The target is the transcriptional activator ligand binding domain protein from Bacteria, and the binder is a 74-residue minibinder. Every structure and every verdict on binding below comes from the computed score of a predicted interface, not from a measurement.

Target sequence: MPAAGRVDQEVTMQIDVREQPTRTVAVVRREVRMDELSAFYDTAYGEVERAVAEAGGQVVGTAVGWYHGMPTDMVDVAAGFPVEGLDAGPLAGRVEVVEMPGGRALVALYVGPYDGLGAAWQEVEERRAQDGTDGRGDFWEEYVTDPDPDGDPAANETLLVLPLR

Starting design, the first working design: SEEEEEEAERFLREVHAPQRFFFMFLDRYEGMSDEEVAEEFMEFLEDFGFEISEGVRRIVVRRFLRELRRVRRR

Here is the predicted structure of the unmutated complex.
Amino acid sequence: MPAAGRVDQEVTMQIDVREQPTRTVAVVRREVRMDELSAFYDTAYGEVERAVAEAGGQVVGTAVGWYHGMPTDMVDVAAGFPVEGLDAGPLAGRVEVVEMPGGRALVALYVGPYDGLGAAWQEVEERRAQDGTDGRGDFWEEYVTDPDPDGDPAANETLLVLPLR
Amino acid sequence: SEEEEEEAERFLREVHAPQRFFFMFLDRYEGMSDEEVAEEFMEFLEDFGFEISEGVRRIVVRRFLRELRRVRRR
């Protein structure tokens, strides 16, 4: 029987404490209403890629969704990519190059469709509480597989990163 | 139906971020049945203007309950 790739939603997600590097990212950052998040994501990544290319920089990693606090009616979100070859500061349009601070973080790889991300984050939060640590206040997702509306959602890989104080 | 399931999948992709945030506040619903929490989630989405047909709604609720039960089975 040939080996098949992993495509299931096992409930046992490995959660590790890791030292994350500080990274330079190009992002669009907005406070958006929760019902506007999908539209924001639909345009922001392309805007970032275009501005980075126009400035002569290079995208060097996967797409990032970076949240700068617990949401209310509004979500303070930055969407973009890690980059090289660019100085901090504004690029074309609303795109800016900033540092995304590293440090100790809880890190987990979630494999599955996006409607499972909530439960996955609850597992990360439970581990944080068990360890007795405090979150830094921000958190992010790295979209390891590119979203494909025609693909198999059970195969999506999303890295969850919860920085610690 | 297959058509309804495809529509539900598109809807779930659209609302995955609100759903994730709803889970962050689950302690507000401690003591509610799973079904009551699912209704709170659907009301939460409605408050932000998301609407779906009844057939798609049933699929979305079933998927939400599956995820909620994974969290609540400690």
């Amino acid at each position: 029987m040939p080996a098949a790739g992993r495509v299931d939603q096992e409930v046992t997600m490995q959660i590790d404490v890791r030292e994350q590097p500080t990274r330079t990212v190009a992002v669009v950052r907005r406070e958006v209403r929760m019902d506007e998040l999908s539209a924001f994501y639909d345009t922001a990544y392309g805007e970032v890629e275009r501005a980075v290319a126009e400035a002569g920089g290079q995208v060097v990693g996967t797409a990032v969704g970076w949240y700068h606090g617990m949401p209310t009616d509004m979500v303070d979100v930055a969407a973009g990519f890690p980059v090289e070859g660019l100085d901090a500061g504004p690029l074309a349009g609303r795109v800016e190059v900033v540092e995304m601070p590293g440090g100790r973080a809880l890190v987990a790889l979630y494999v599955g469709p996006y409607d499972g991300l909530g439960a996955a984050w609850q597992e990360v939060e439970e581990r944080r509480a068990q360890d007795g640590t405090d979150g830094r206040g921000d958190f992010w997702e790295e979209y390891v597989t590119d979203p494909d509306p025609d693909g198999d959602p059970a195969a999506n890989e999303t890295l969850l990163v919860l920085p610690l104080r | 139906s297959e058509e309804e399931e495809e529509e539900a999948e598109r809807f779930l992709r659209e609302v995955h971020a609100p759903q994730r945030f709803f889970f962050m506040f689950l302690d507000r619903y401690e003591g509610m049945s799973d079904e009551e929490v699912a209704e709170e989630f659907m009301e939460f989405l409605e408050d932000f203007g998301f609407e779906i047909s009844e057939g798609v709604r049933r699929i979305v609720v079933r998927r939400f309950l599956r995820e909620l039960r994974r969290v609540r089975r400690r």

## Step 1: F23N and M24L

Problem: Both edits sit on the binder's helix 1. F23 lies against the target's G118, A119 and Q122, and its backbone hydrogen-bonds to Q122. M24 rests on M70 and F139. If you have time, could you check whether F23N with M24L gives the target a stronger partner than the working design?

Solution: No, a much weaker one is predicted. The model no longer finds a placement it trusts, so there are no new contacts to read. A likely reason is that N23 puts a small polar group where an aromatic ring was packed. M24L is the milder change, but the two aren't separated.

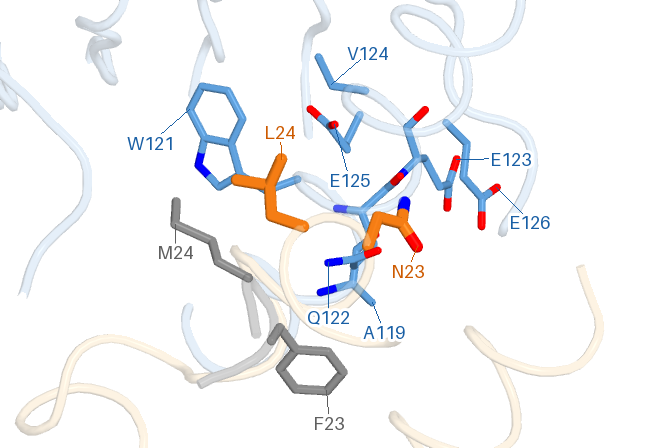
The F23N and M24L edits laid onto the earlier design's pose, near target residues A119, W121 and Q122, with the old side chains gray, the new ones orange and the target blue. Throughout, dashed lines are the polar contacts of just the one model drawn; the text goes by what most predictions agree on, which may be fewer bonds.

## Step 2: R13L, H16F and F44Y

Problem: On helix 1, R13 only grazes the target's P149, while H16 packs against Y114. On helix 2, F44 leans on M34. Should R13L, H16F and F44Y together be considered a gain-of-binding variant?

Solution: No, a large loss of binding is predicted, and the binder's position on the target becomes uncertain. The old contacts don't explain so big a drop, since R13 contributes little and H16F should still be able to pack on Y114. The working design stays unchanged.

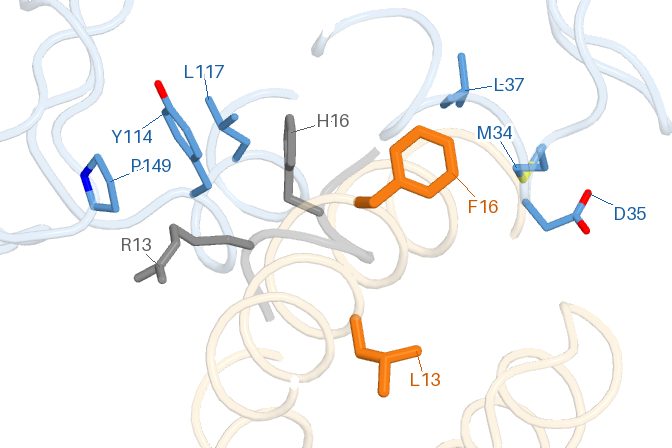
The H16F and R13L edits laid onto the earlier design's pose, with target residues Y114, L117 and P149 among those drawn.

## Step 3: E9Y and F21L

Problem: E9, near the start of helix 1, touches the target's P153. F21, further along, is buried among M34, Y67, P71, V75 and F139. Does the E9Y and F21L variant outperform the working design at binding?

Solution: No, it is predicted to underperform by a wide margin, with no dependable pose. The likelier culprit is F21L: leucine is smaller than phenylalanine and has no ring, so it should fill that greasy pocket less well. E9Y changes at the same time, so this remains an inference.

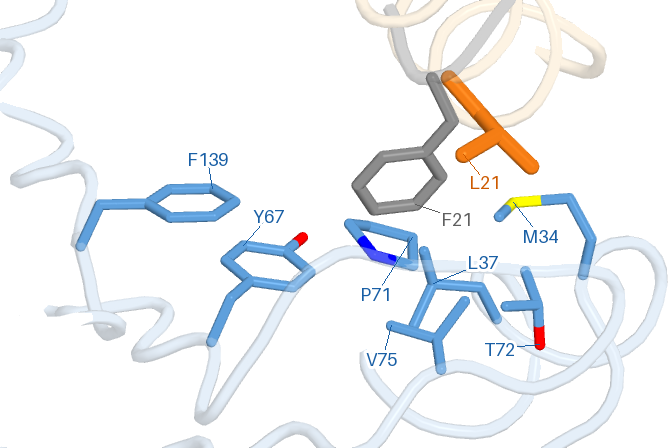
The F21L edit beside target residues M34, Y67, P71, V75 and F139.

## Step 4: E9R, R13E and E67V

Problem: E9 touches P153 and R13 skims P149, both from helix 1. On helix 3, E67 packs on the target's G116 but sits near D115, which carries the same negative charge. Could E9R, R13E and E67V give the binder a tighter hold on the target?

Solution: No, a far looser hold is predicted, and the model can't settle the complex. Removing E67's charge ought to ease the repulsion from D115, yet no benefit shows. Two charge reversals on helix 1 arrive with it, and the contacts don't say which edit does the harm.

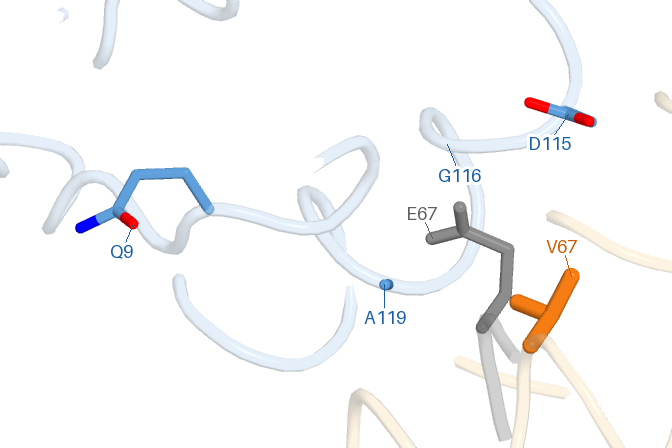
The E67V edit near target residues D115, G116 and A119.

## Step 5: L12F, Q19N and F23Y

Problem: All three edits are on helix 1. L12 packs on the target's D115, Q19's side chain hydrogen-bonds to the backbone of D115, and F23 covers G118, A119 and Q122. If you have time, could you check whether L12F, Q19N and F23Y make a stronger partner than the working design?

Solution: No, a much weaker partner is expected, without a reliable pose. Asparagine has the same amide as glutamine on a shorter side chain, so N19 may not reach the backbone of D115. That is only one candidate among three edits.

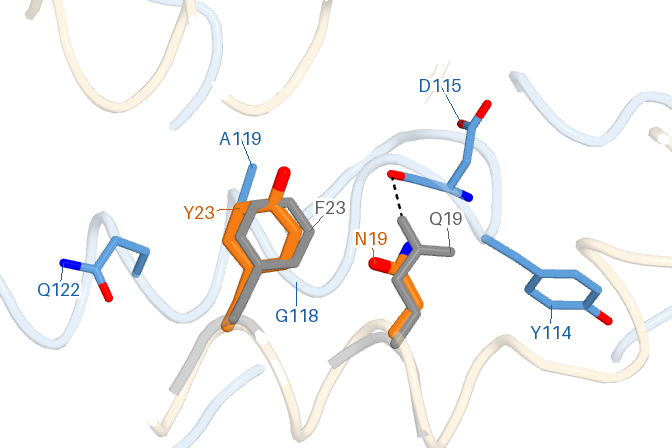
The F23Y and Q19N edits with target residues D115, G118, A119 and Q122.

## Step 6: F50H and R70M

Problem: F50, in the loop after helix 2, packs on the target's D35. R70, on helix 3, makes only slight contact with Q9. Should F50H with R70M be considered a gain-of-binding variant?

Solution: No, a large loss of binding is predicted, and no placement stands out. Histidine is more polar than phenylalanine and R70M removes a positive charge, but the modest contacts of both old residues don't account for a fall this steep. The working design carries on as before.

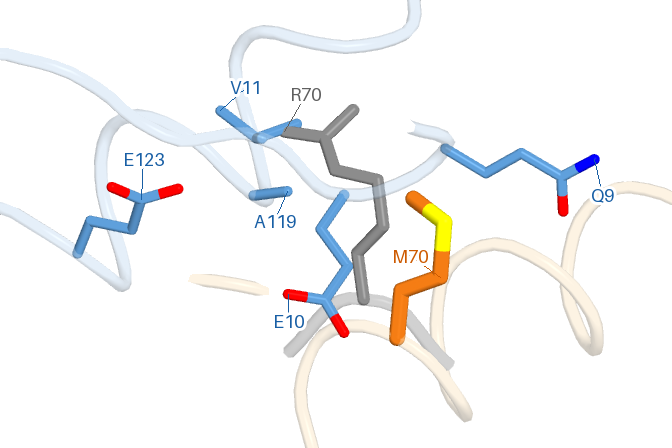
The R70M edit near target residues Q9, V11, A119 and E123.

## Step 7: L12I and F23Y

Problem: L12 packs on D115, and F23 lies on G118, A119 and Q122 with its backbone bonded to Q122. L12I only reshapes a greasy side chain, and F23Y adds a hydroxyl to the ring. Does the L12I and F23Y variant outperform the working design at binding?

Solution: No, it is predicted to do far worse, again with no trustworthy pose. Both edits are conservative. The added hydroxyl may sit poorly in a packed contact, though L12I could share the blame.

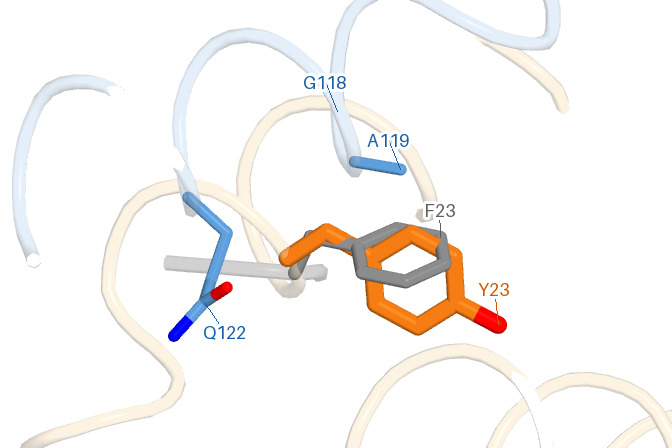
The F23Y edit against target residues G118, A119 and Q122.

## Step 8: F23L, F48Y and R63K

Problem: F23 on helix 1 packs on G118, A119 and Q122. F48 on helix 2 packs on M34. R63 on helix 3 forms a salt bridge with D115. Could F23L, F48Y and R63K give the binder a tighter hold on the target?

Solution: No, a much looser hold is predicted, and the interface can't be placed with confidence. K63 keeps the positive charge, so charge alone doesn't explain the result. F23L gives up an aromatic ring, which may matter, but nothing here isolates it.

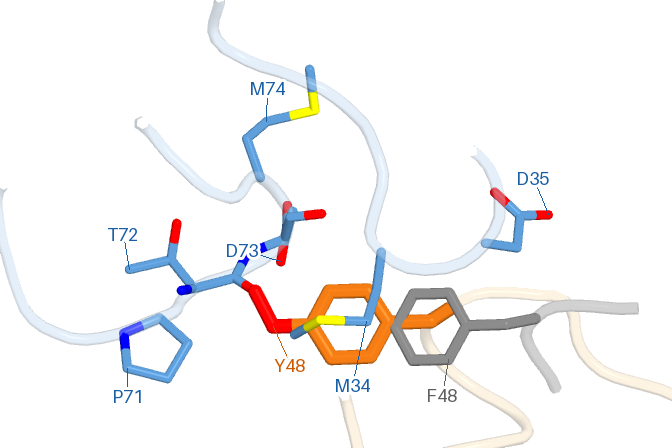
The F48Y edit near target residues M34, D35, T72 and D73.

## Step 9: R20W, F21W and R63I

Problem: R20 on helix 1 hydrogen-bonds to Y67, forms a salt bridge with E141, and packs on Y67, G118 and W121. F21 fills the pocket around M34, Y67, P71, V75 and F139. R63 pairs with D115. If you have time, could you check whether R20W, F21W and R63I make a stronger partner?

Solution: No, a far weaker one is predicted, with no clear pose. The plainest inference is charge: two positive side chains that faced the target's acids E141 and D115 are gone. The bulkier W21 may add to the trouble.

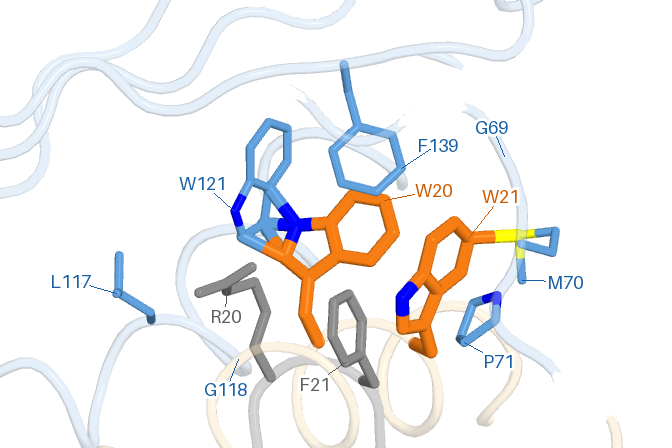
The R20W and F21W edits with target residues M70, P71, G118, W121 and F139.

## Step 10: F50H, R63K and E67Y

Problem: F50 packs on D35 from its loop. On helix 3, R63 forms a salt bridge with D115, and E67 packs on G116 despite the like charge of D115 nearby. Should F50H, R63K and E67Y be considered a gain-of-binding variant?

Solution: No, binding is predicted to drop sharply, and the complex loses its defined pose. R63K preserves charge and E67Y removes the clash of charges, so simple electrostatics doesn't explain the outcome. The working design is still the starting one.

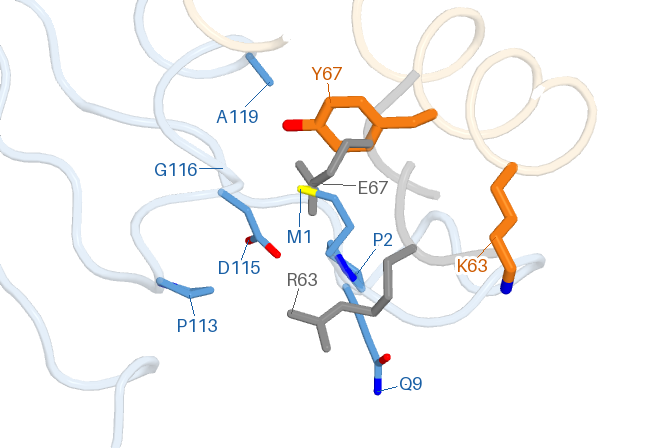
The E67Y and R63K edits near target residues P113, D115, G116 and A119.

## Step 11: R20K and F25R

Problem: R20 holds Y67 by a hydrogen bond and E141 by a salt bridge, and packs on Y67, G118 and W121. F25, later on helix 1, packs on M70. Does the R20K and F25R variant outperform the working design at binding?

Solution: Yes, it is predicted to outperform by a wide margin, and both edits are carried forward. K20 keeps the bond to Y67 and the salt bridge with E141, and now packs on L117. R25 still covers M70, and its side chain hydrogen-bonds to the backbone of P71. That new polar contact may help, though the edits aren't tested apart.

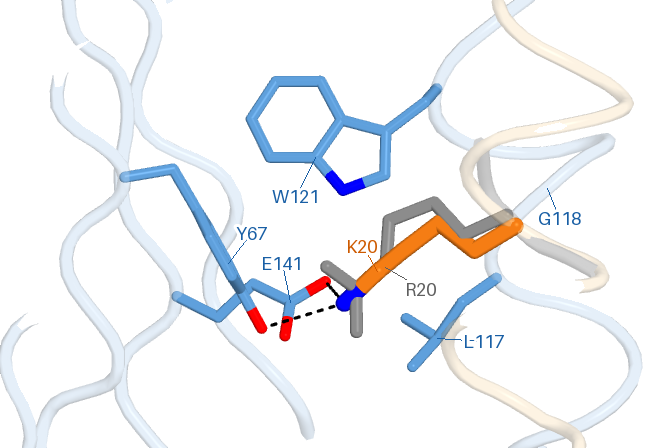
The R20K edit with target residues Y67, L117, G118, W121 and E141.

## Step 12: F23L, R25V and R73L

Problem: In the new working design, F23 packs on G118 and its backbone bonds to Q122. R25 packs on M70 and bonds to the backbone of P71. R73, near the binder's end, has no steady contact. Could F23L, R25V and R73L give a tighter hold on the target?

Solution: No, a much looser hold is predicted, and the pose dissolves. Valine can't form the side-chain hydrogen bond that R25 makes to P71, which is a reasonable suspect, alongside the lost ring at position 23.

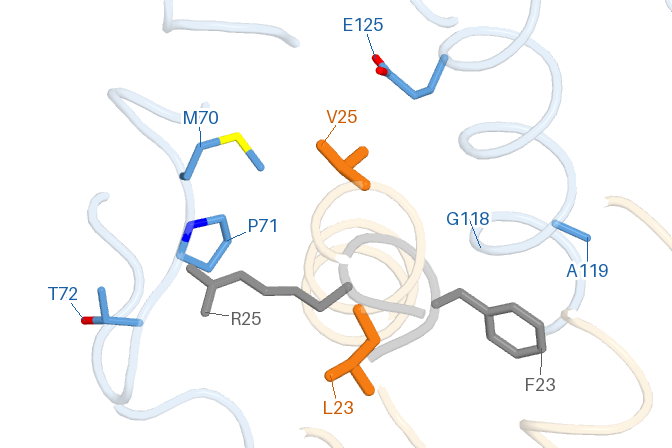
The F23L and R25V edits near target residues M70, P71, G118 and A119.

## Step 13: H16L, F44I and R70K

Problem: H16 packs on Y114 from helix 1, and F44 packs on M34 from helix 2. R70, on helix 3, has no steady contact. If you have time, could you check whether H16L, F44I and R70K make a stronger partner than the working design?

Solution: Yes, a stronger partner is predicted, by a clear margin, and all three edits are kept. L16 packs on both Y114 and D115, I44 lets go of M34, and K70 still touches nothing steadily. F23 now reaches A119 and Q122 as well as G118, but loses its backbone bond. Greasy L16 probably suits the face of Y114, though the gain belongs to the set.

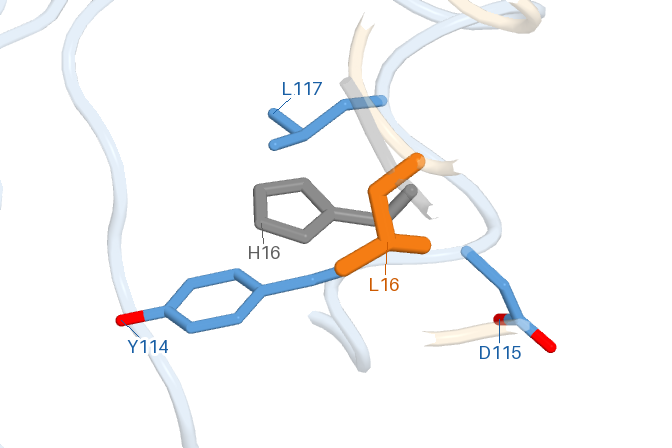
The H16L edit beside target residues Y114, D115 and L117.

## Step 14: L16F, F23Y and R25D

Problem: All three are on helix 1. L16 packs on Y114 and D115, F23 on G118, A119 and Q122, and R25 on M70. Should L16F, F23Y and R25D be considered a gain-of-binding variant?

Solution: No, a large loss of binding is predicted, with no pose to rely on. R25D swaps a long positive side chain for a short negative one, which likely covers M70 less well. The other two edits may contribute.

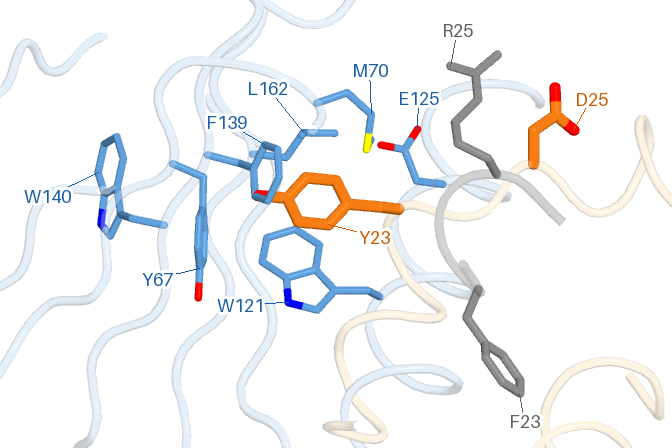
The F23Y and R25D edits laid onto the earlier design's pose, near target residues M70, W121, E125 and F139.

## Step 15: P18A and F48N

Problem: P18 on helix 1 packs on M34. F48 on helix 2 packs on M34, T72 and D73. Does the P18A and F48N variant outperform the working design at binding?

Solution: No, it is predicted to underperform, plainly but without losing its pose. A18 still packs on M34, whereas N48 only brushes M34 and D35. The likely reason is that small, polar asparagine can't replace phenylalanine's greasy surface.

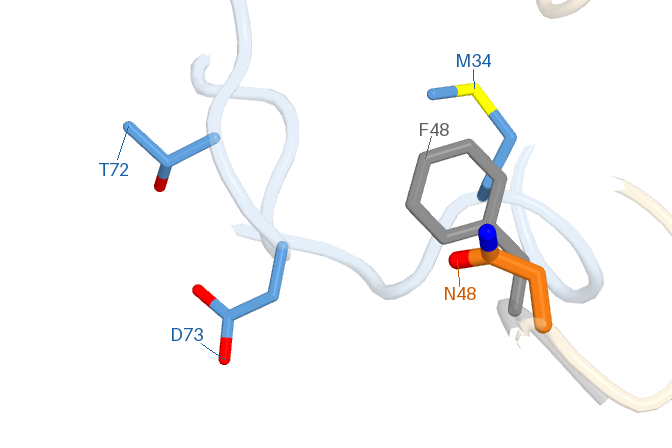
The F48N edit near target residues M34, T72 and D73.

## Step 16: F48V, E67L and V71I

Problem: F48 packs on M34, T72 and D73. On helix 3, E67 sits near like-charged D115, and V71 packs on A119 and Q122. Could F48V, E67L and V71I give the binder a tighter hold on the target?

Solution: No, a looser hold is predicted, by a clear margin. V48 keeps M34 and D73 but loses T72, L67 barely meets D115, and I71 holds the same contacts as V71. Elsewhere, F23 loses A119 and Q122. Valine's smaller surface at position 48 is a plausible part of the cause.

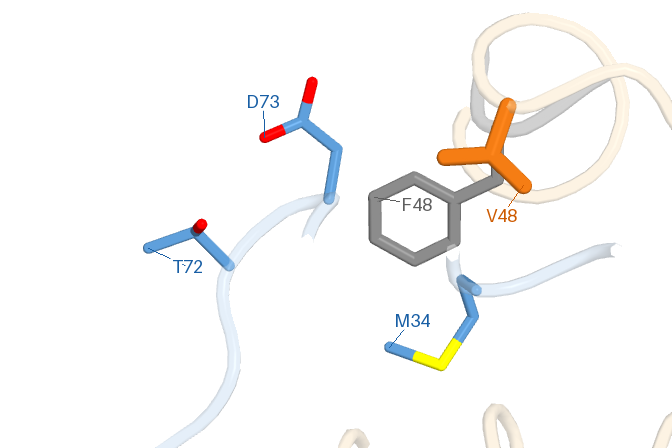
The F48V edit near target residues M34, T72 and D73.

## The best design and what this target wants

The best design overall is the one from step 13, carrying H16L, R20K, F25R, F44I and R70K. It is predicted to bind far better than the start.

Final design: SEEEEEEAERFLREVLAPQKFFFMRLDRYEGMSDEEVAEEFMEILEDFGFEISEGVRRIVVRRFLRELRKVRRR

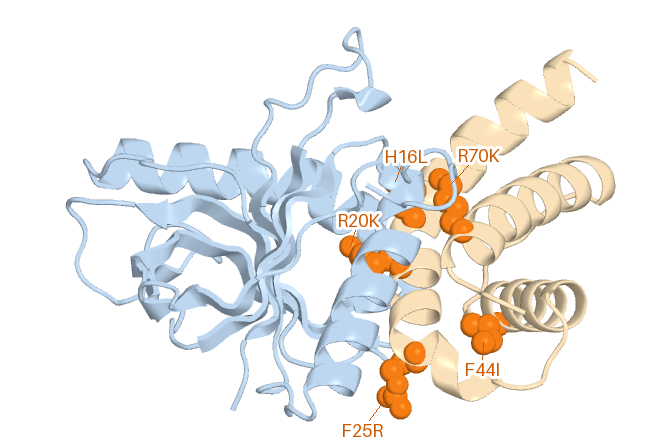
The whole final complex, with the target pale blue, the binder pale orange and the side chains that differ from the start shown as orange spheres.

The predictions favor a binder whose helix 1 carries most of the interface. Position 21 calls for a phenylalanine in the greasy pocket of M34, Y67, P71, V75 and F139; leucine and tryptophan both appear only in failing sets. Position 23 also favors phenylalanine, against G118, A119 and Q122. Asparagine, tyrosine and leucine all fare badly there, though always beside other edits.

Position 20 wants a positive side chain that can meet both Y67 and E141, and lysine does this in the best design. Position 25 favors arginine over M70, with valine and aspartate both in losing sets. Position 16 does best with leucine on Y114, while phenylalanine appears in two failing combinations. Q19 is worth keeping for its bond to the backbone of D115.

On helix 2, position 48 favors a large aromatic side chain: asparagine and valine lose contact, and tyrosine fails in company. On helix 3, replacing R63 or E67 never helps, even when charge arguments suggest it should, so those positions are best left alone until tested singly. Above all, avoid small or polar replacements where phenylalanine is packed, and avoid giving up positive charge near the target's acids.